The binder covers a patch of a Thermaceae metallophosphoesterase where helices and loops present leucine, isoleucine, phenylalanine and proline side chains, flanked by arginines and an acidic loop.

Target sequence: MRIGIIADIHANLPALEAALTALREEGVDQVLAIGDLVGYGPHPRQVLRLLEREGIACVLGSADIRVAFNLPSEARSGIAETVLQWTITQLGKRELNFLRNLRSRHRMDIGGGRLLAFHGTPDDPEVKLDIDIPVTDLVRMFEQSRARYMVAAGKHIPYERRVGQGILVDPGSVGLTLGGEPGADVLLLEEIPQAQEGQPALKVRFLKVPYDFGQVLFDLAAWELPPVLSDVIRQGRFPG

The starting design, a 71-residue minibinder: MKISEEDYESLQKKLKGSPIAQFIVKKAYKFGLNAEEMKIIREKLPDYLKFEENGEEISKAFDELIEILKK

Predicted starting complex, target first:
């Protein structure tokens, strides 16, 4: 089995389209979208419509929950709240009902074990895991979740941590990567049919998918959305 | 208006197992959502709660929160 995993799309339609094309070319059996489908970017309706049309299993992120339930942004500046309210104005009943029917976790069996996918932590979609989480805490997380594999979105940086047969992986961000290189982050997980005893039975591959920024940058400017978003898209990091 | 830290901790215990409900109550605590805002949120939850093992308990916890916020 080969699965494609995307996250933190943040309403960037051209990035999502490129990511899905790349996953189709890789011949994946299934695609999962692990939170923050909307928020910040200029194409919230179109992203949700595409995910629904393609039948992609989705998990809620913190931005999705705020949009679905009209909750205040966490940001301390008025800009984040302005962007959140703009996003809500772009959505109708169909898009809001789509979000309100999603779960905060996805569970499946792959690679001889249980995979748990979530945005943030298993219990809080807003709290992001440290890339440097101590091994003892990581072992405890695997034990408490009863998962061999964890996909934890939210850092916008692709990374992998291994403990014994356990793998924790963040797919990065389709729409707003902070991994230092521009493009759409895509994760591939592939079963290893003859894995050695004591080794993980999943192969982890990270892809950086190029896409044309032109339309998303134009639409961000046209809606007067924060210019820092354009800088992140061009650079794959915050400016400065 | 914010709820008290004691009420927040009690509600979080009652909502264990529902990250979305816990997240919503955390925002009510942090940003001081009022009873009317929480009523609107609760009206949007019924279909969601049908799929939760603890949906009835979650509904009661939100009703408790709304009553606290009326004070």
């Amino acid at each position: 089995m080969r699965i494609g995993i995307i996250a933190d799309i943040h309403a960037n339609l051209p990035a999502l389209e490129a990511a899905l094309t790349a996953l189709r070319e890789e011949g994946v059996d299934q695609v999962l979208a692990i939170g923050d489908l909307v928020g910040y970017g200029p194409h919230p309706r179109q992203v949700l419509r595409l995910l629904e049309r393609e039948g992609i299993a989705c998990v809620l992120g913190s931005a999705d929950i705020r949009v679905a339930f009209n909750l205040p942004s966490e940001a301390r500046s008025g800009i984040a709240e302005t962007v959140l309210q703009w996003t809500i104005t772009q959505l109708g009943k169909r898009e809001l009902n789509f979000l309100r029917n999603l779960r905060s976790r996805h569970r499946m069996d792959i690679g001889g074990g249980r995979l748990l996918a979530f945005h943030g932590t298993p219990d809080d979609p807003e709290v992001k895991l440290d890339i440097d989480i101590p091994v003892t805490d990581l072992v405890r997380m695997f034990e408490q979740s009863r998962a061999r594999y964890m996909v934890a979105a939210g850092k916008h940086i692709p990374y992998e941590r291994r403990v014994g047969q356990g793998i924790l992986v963040d797919p990065g961000s389709v729409g707003l990567t902070l991994g230092g290189e521009p493009g759409a982050d895509v994760l591939l997980l592939e079963e290893i049919p003859q894995a050695q005893e004591g080794q993980p039975a999943l192969k982890v591959r990270f892809l950086k998918v190029p896409y044309d920024f032109g339309q998303v940058l134009f639409d961000l400017a046209a809606w007067e959305l924060p210019p820092v978003l354009s800088d992140v898209i061009r650079q794959g990091r915050f400016p400065g | 208006m914010k709820i008290s830290e004691e009420d927040y901790e009690s509600l979080q215990k009652k909502l264990k197992g529902s990250p979305i409900a816990q997240f919503i109550v955390k925002k009510a605590y942090k940003f001081g959502l009022n009873a009317e805002e929480m009523k609107i949120i609760r009206e949007k939850l019924p279909d969601y709660l049908k799929f939760e093992e603890n949906g009835e308990e979650i509904s009661k916890a939100f009703d408790e929160l709304i009553e606290i916020l009326k004070k």

Every structure and binding outcome here is a computed prediction, with no experiment behind it. Each design is compared with the parent sequence, the best one up to that point, and only improvements are carried forward. The binder residues discussed are all numbered below 60, and the target residues from 60 upward.

The first design combines I20F, I24L and Y48F. Binder Ile20 rests against target Leu60, Ile65 and Ser104, Ile24 meets Phe69 and Leu71, and Tyr48 grazes Arg100, Leu102 and Arg103. My prediction is that these mutations weaken binding. No reliable bound arrangement emerges, so contacts cannot show which is responsible.

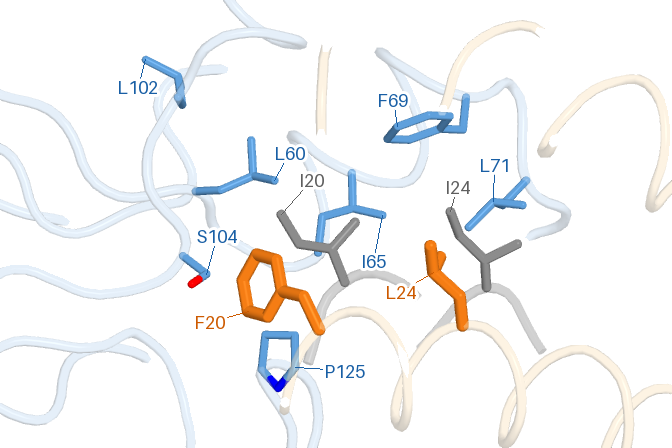
I20F and I24L near target Leu60, Ile65, Phe69 and Leu71, with old side chains gray, new ones orange and target residues blue. Throughout, dashed lines are the polar contacts of just the one model drawn; a bond that most other predictions lack is treated as absent in the text.

K44D reverses a charge on the binder's third helix, where Lys44 lies against target Phe69 and the similarly positive Arg100. In summary, predicted binding moves sharply upward, and K44D enters the parent sequence. Asp44 keeps both neighbors and forms a salt bridge with Arg100, while binder Ile20, Lys27 and Pro46 gain contacts. Removing the repulsion probably lets the surfaces settle together.

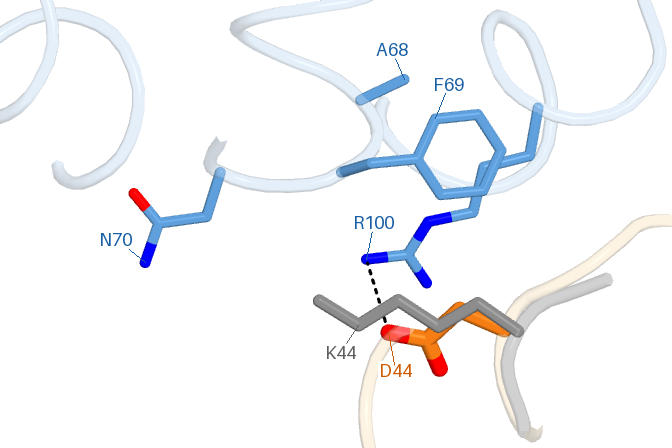
K44D beside target Phe69 and Arg100.

Y48P replaces a fourth-helix tyrosine that now touches target Asn101 and Arg103 and hydrogen-bonds to the Leu102 backbone. For Y48P, modelled binding is about steady. Proline makes no lasting contact, and binder Pro46 leaves Asn101, which suggests that these interactions are dispensable.

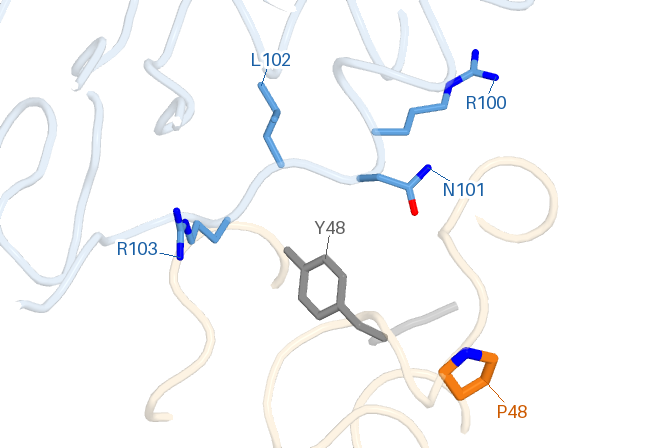
Y48P beside target Asn101, Leu102 and Arg103.

F23M alters the second helix, where Phe23 nestles among target Ser62, Ile65, Arg66, Leu71, Pro125 and Glu126. I expect it to leave binding essentially unchanged. Methionine gives up Arg66 and Leu71 but keeps the rest, and binder Pro19 reaches Pro125. A flexible hydrophobic chain seems an adequate substitute for the ring.

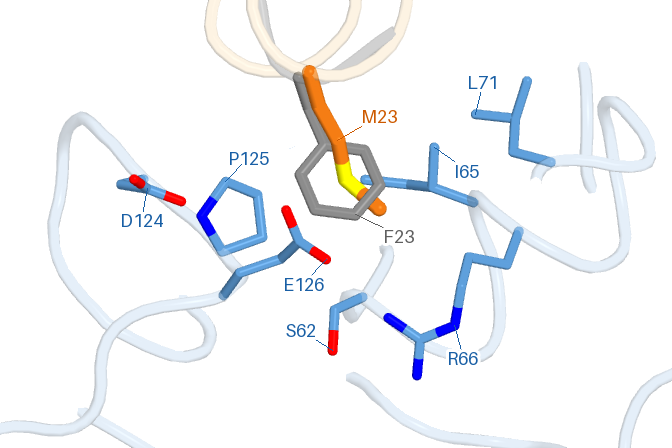
F23M among target Ser62, Ile65, Pro125 and Glu126.

I24Y enlarges the neighboring isoleucine, which sits on target Phe69 and Leu71. The predicted direction for binding is steeply downward. The complex cannot be modelled with confidence, but a bulky ring with a hydroxyl may fit poorly against this hydrophobic spot.

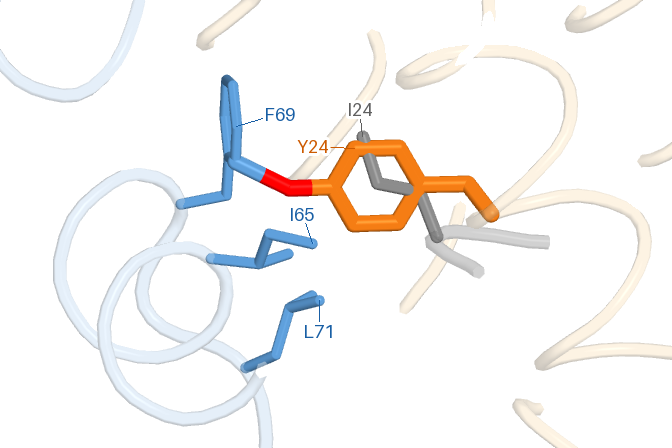
I24Y near target Ile65, Phe69 and Leu71.

I20Y, F31Y and G32M come together. Binder Ile20 touches target Leu60, Arg103 and Ser104, Phe31 lies along Pro72, Ser73, Glu74 and Arg76, and Gly32 brushes Arg76. For this design, computed binding is much lower. Tyr20 shifts onto Ile65 and Phe69, Tyr31 hydrogen-bonds to Glu74, and Met32 finds no stable partner. Binder Asp44 and Leu45 lose Phe69, so Tyr20 may be crowding them out, although its effect is not isolated.

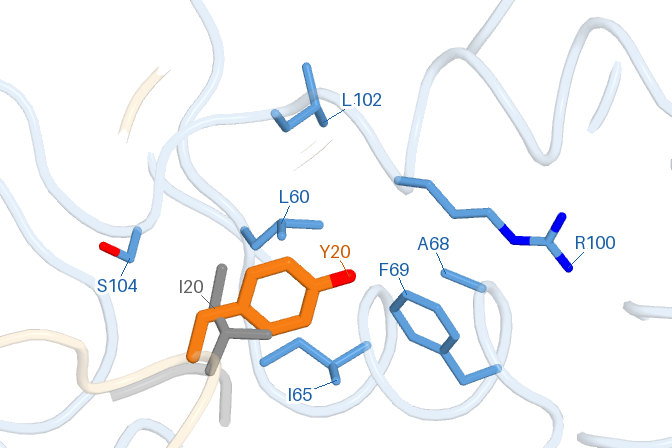
I20Y among target Leu60, Ile65, Phe69 and Ser104.

E52W replaces a binder loop glutamate that forms a salt bridge with target Arg103. My prediction is that binding stays about the same. Tryptophan makes no persistent contact, so the bridge probably adds little, as is common for exposed ion pairs.

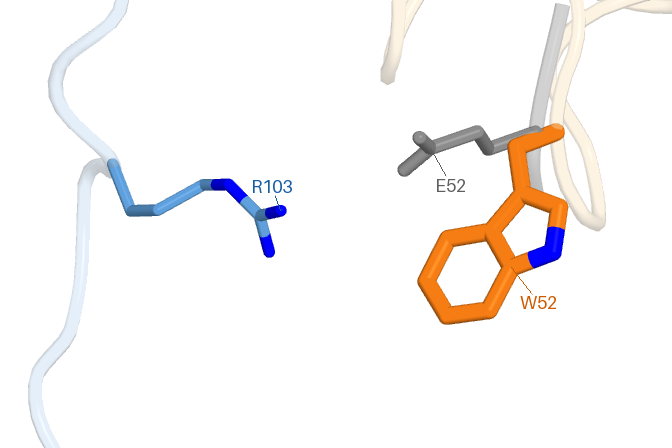
E52W near target Arg103.

D44N neutralizes the aspartate that touches target Phe69 and pairs with Arg100. In short, predicted binding shows no real movement, and Asp44 stays. Asparagine keeps the packing and hydrogen-bonds to Arg100, suggesting that K44D owes more to removing the lysine than to creating a salt bridge.

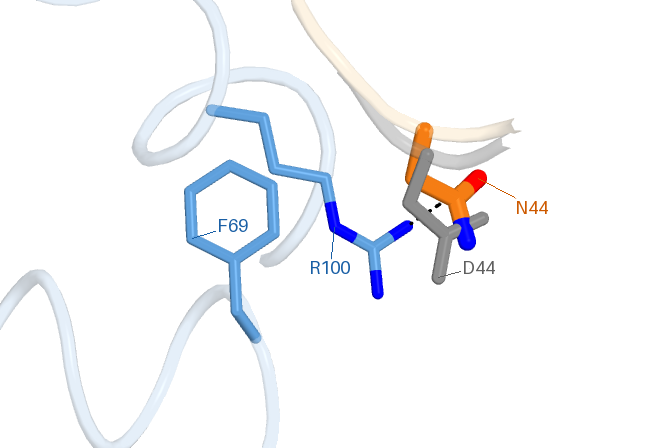
D44N beside target Phe69 and Arg100.

F31H changes the ring at the end of the second helix, which lies along target Pro72, Ser73, Glu74 and Arg76. For F31H, predicted binding is higher, and the parent sequence takes it up. His31 hydrogen-bonds to the Pro72 backbone and rests on Ser73 and Glu74, while binder Lys27 no longer sits close to the like-charged Arg66. A smaller, polar ring plausibly suits this loop's exposed backbone.

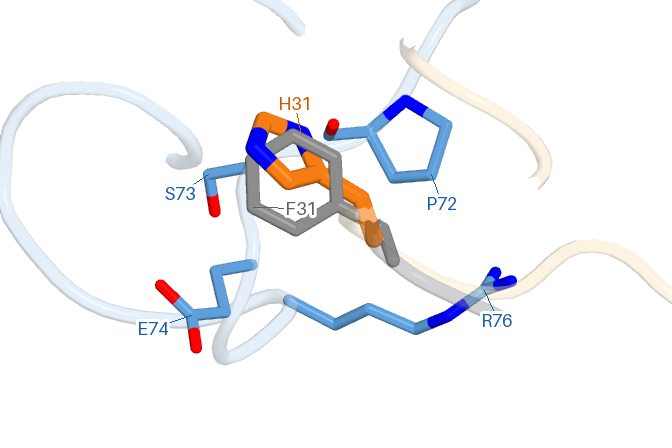
F31H along target Pro72, Ser73, Glu74 and Arg76.

The next design combines F23M, L33V and I41F. Binder Phe23 fills the site around target Ile65 and Pro125, Leu33 covers Pro72, and Ile41 meets Phe69 and Leu71. I expect these mutations to weaken binding greatly. The binder's placement is too uncertain to yield contacts. Since F23M alone is tolerated in an earlier parent sequence, suspicion falls on L33V, I41F or the combination.

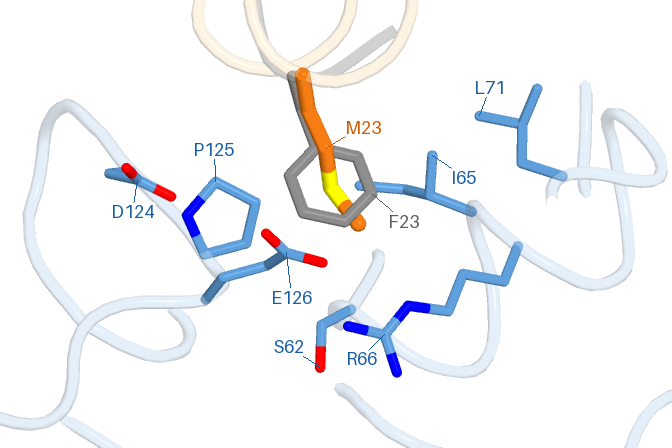
F23M near target Ile65, Arg66, Leu71 and Pro125.

S18H, P19T and E56K are made together. Binder Pro19, early in the second helix, touches target Asp123, while Ser18 and Glu56 have no regular partner on the target. Overall, predicted binding moves upward, and all three join the parent sequence. Thr19 keeps Asp123, adds Ser104 and hydrogen-bonds to the Pro122 backbone, which proline has no donor to do. His18 and Lys56 stay out of contact, so Thr19 is the likeliest contributor, though it is not tested alone.

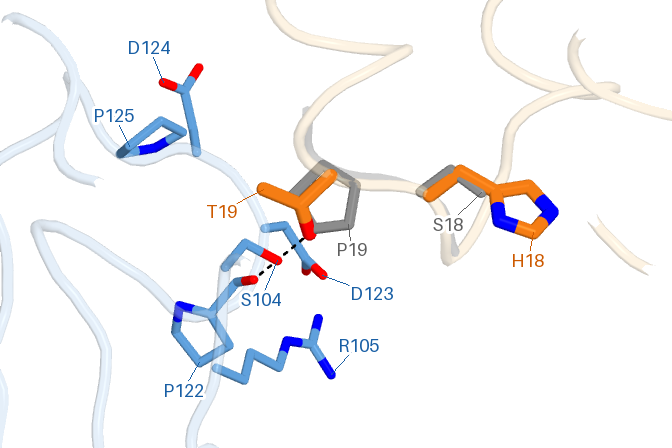
P19T and S18H near target Ser104, Pro122 and Asp123.

F23I, L33Y and D44L change the binder's ring beside target Ile65 and Pro125, its leucine on Pro72 and its aspartate paired with Arg100. For this design, modelled binding is far lower. Ile23 retains only Ile65 and Pro125, Leu44 cannot form the salt bridge, and binder Thr19 loses its hydrogen bond. These losses together probably outweigh a new bond from Tyr33 to the Pro72 backbone.

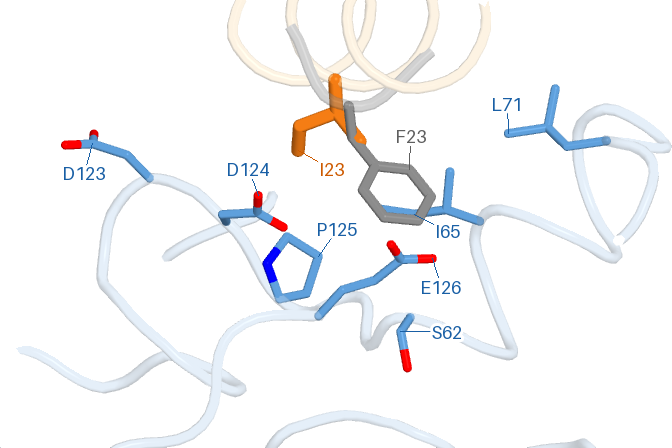
F23I among target Ser62, Ile65, Leu71 and Pro125.

P46K replaces a binder loop proline resting on target Arg100 and Asn101. My prediction is that it weakens binding. Lys46 holds no contact, and binder Tyr48 lets go of Asn101 and Leu102. Because Y48P is tolerated, the likelier causes are a looser loop, lost packing on Arg100 or a positive charge near that arginine.

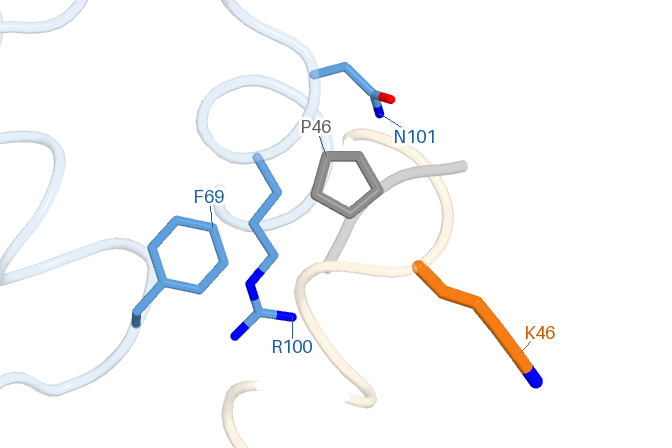
P46K near target Phe69, Arg100 and Asn101.

K27Q removes the charge from a second-helix lysine that touches target Leu71 and pairs with Glu126. The computed effect on binding is essentially none. Gln27 keeps Leu71 and hydrogen-bonds to Arg66 and Glu126, apparently a fair exchange. Nearby, binder His31 loses its bond to Pro72 and takes over from Gly32 in bonding to Arg76.

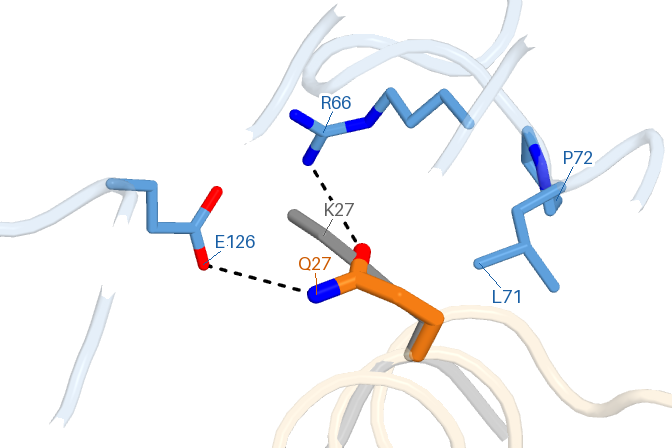
K27Q among target Arg66, Leu71 and Glu126.

F23W enlarges the ring that spans from target Ile65 and Leu71 to Pro125 and Glu126. For F23W, predicted binding is lower. Tryptophan keeps the same neighbors and adds a hydrogen bond to Asp124, but binder Ile20 loses Ile65 and Lys26 loses its salt bridge with Glu126. The larger ring seems to fit at the expense of the residues around it.

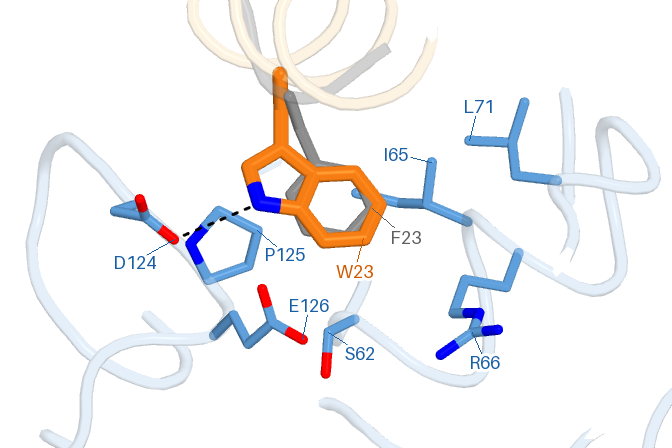
F23W among target Ile65, Asp124, Pro125 and Glu126.

L33K puts a charge in place of the loop leucine covering target Pro72. I expect it to weaken binding severely. Lys33 leaves Pro72 for a hydrogen bond to the Asn70 backbone. Binder His31 loses its bond to Pro72, and Gly32 and Glu37 lose their links to Arg76. Leucine's packing probably seats this whole edge, and a lysine may also repel Arg76.

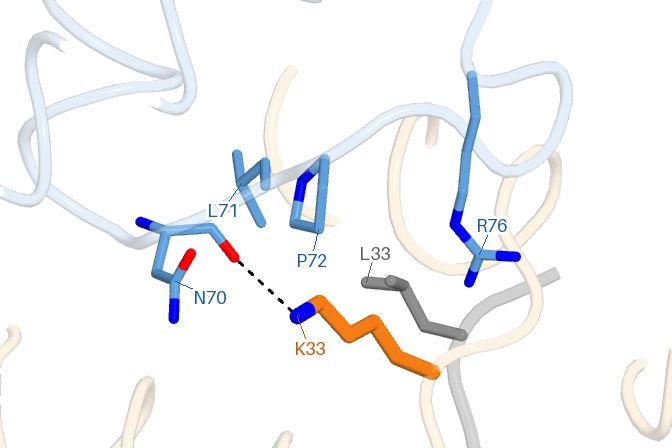
L33K near target Asn70, Pro72 and Arg76.

T19F, F23Y and K26N all face the target's acidic loop, where binder Thr19 bonds to Pro122, Phe23 touches Pro125 and Glu126, and Lys26 pairs with Asp124 and Glu126. The predicted direction for binding is sharply downward. Phe19 spreads along the loop without the backbone bond, Tyr23 hydrogen-bonds to Glu126 but leaves Ser62 and Arg66, and Asn26 disengages. The lost polar anchors may explain the drop, but no single mutation can be blamed.

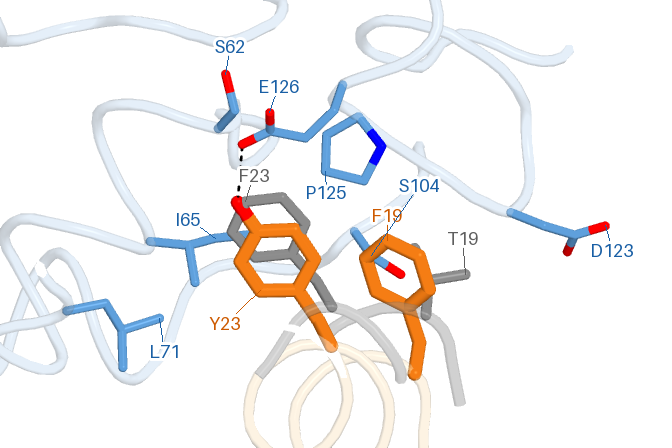
F23Y and T19F near target Ile65, Asp123, Pro125 and Glu126.

H31F restores phenylalanine where His31 now hydrogen-bonds to the backbone of target Pro72 and Glu74. For H31F, computed binding is lower. Phe31 touches both residues without bonding to either, and binder Gly32 loses its bond to Arg76. This agrees with F31H in suggesting that the loop prefers a polar ring.

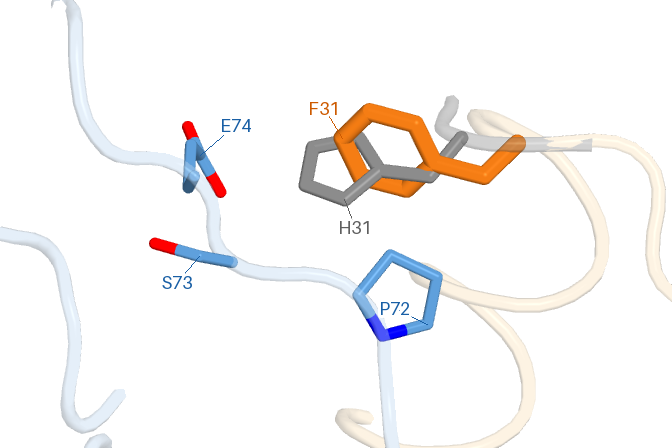
H31F along target Pro72, Ser73 and Glu74.

The best design carries S18H, P19T, F31H, K44D and E56K. Its interface is modelled with confidence, and it is predicted to bind far better than the starting design.

Its sequence: MKISEEDYESLQKKLKGHTIAQFIVKKAYKHGLNAEEMKIIREDLPDYLKFEENGKEISKAFDELIEILKK

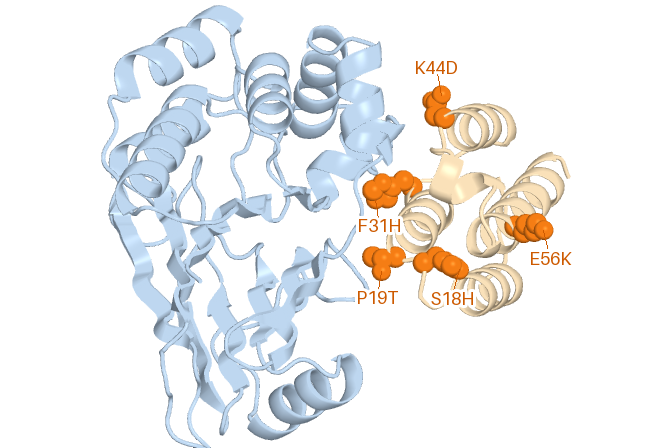
The whole final complex, with the target pale blue, the binder pale orange and side chains that differ from the start as orange spheres.

The predictions favor a hydrophobic center of moderate bulk, with binder Ile20, Phe23, Ile24, Ile41 and Leu45 over target Leu60, Ile65, Phe69 and Leu71, and Leu33 on Pro72. Methionine is acceptable at position 23, whereas tryptophan there, tyrosine at 24 and lysine at 33 each lower predicted binding. Aromatic rings at 20 also fare poorly, though they appear only alongside other mutations.

Around that center, the predictions favor polar groups matched to the target: aspartate or asparagine at binder position 44 facing Arg100, histidine at 31 along the Pro72 loop, and lysine or glutamine at 27 facing Glu126. Binder Thr19 and Lys26 look worth keeping against the acidic loop, on evidence from combined mutations, while positions 48 and 52 tolerate the substitutions tried. Near target Arg100, the predictions favor retaining the binder's Pro46 and avoiding lysine at both 44 and 46.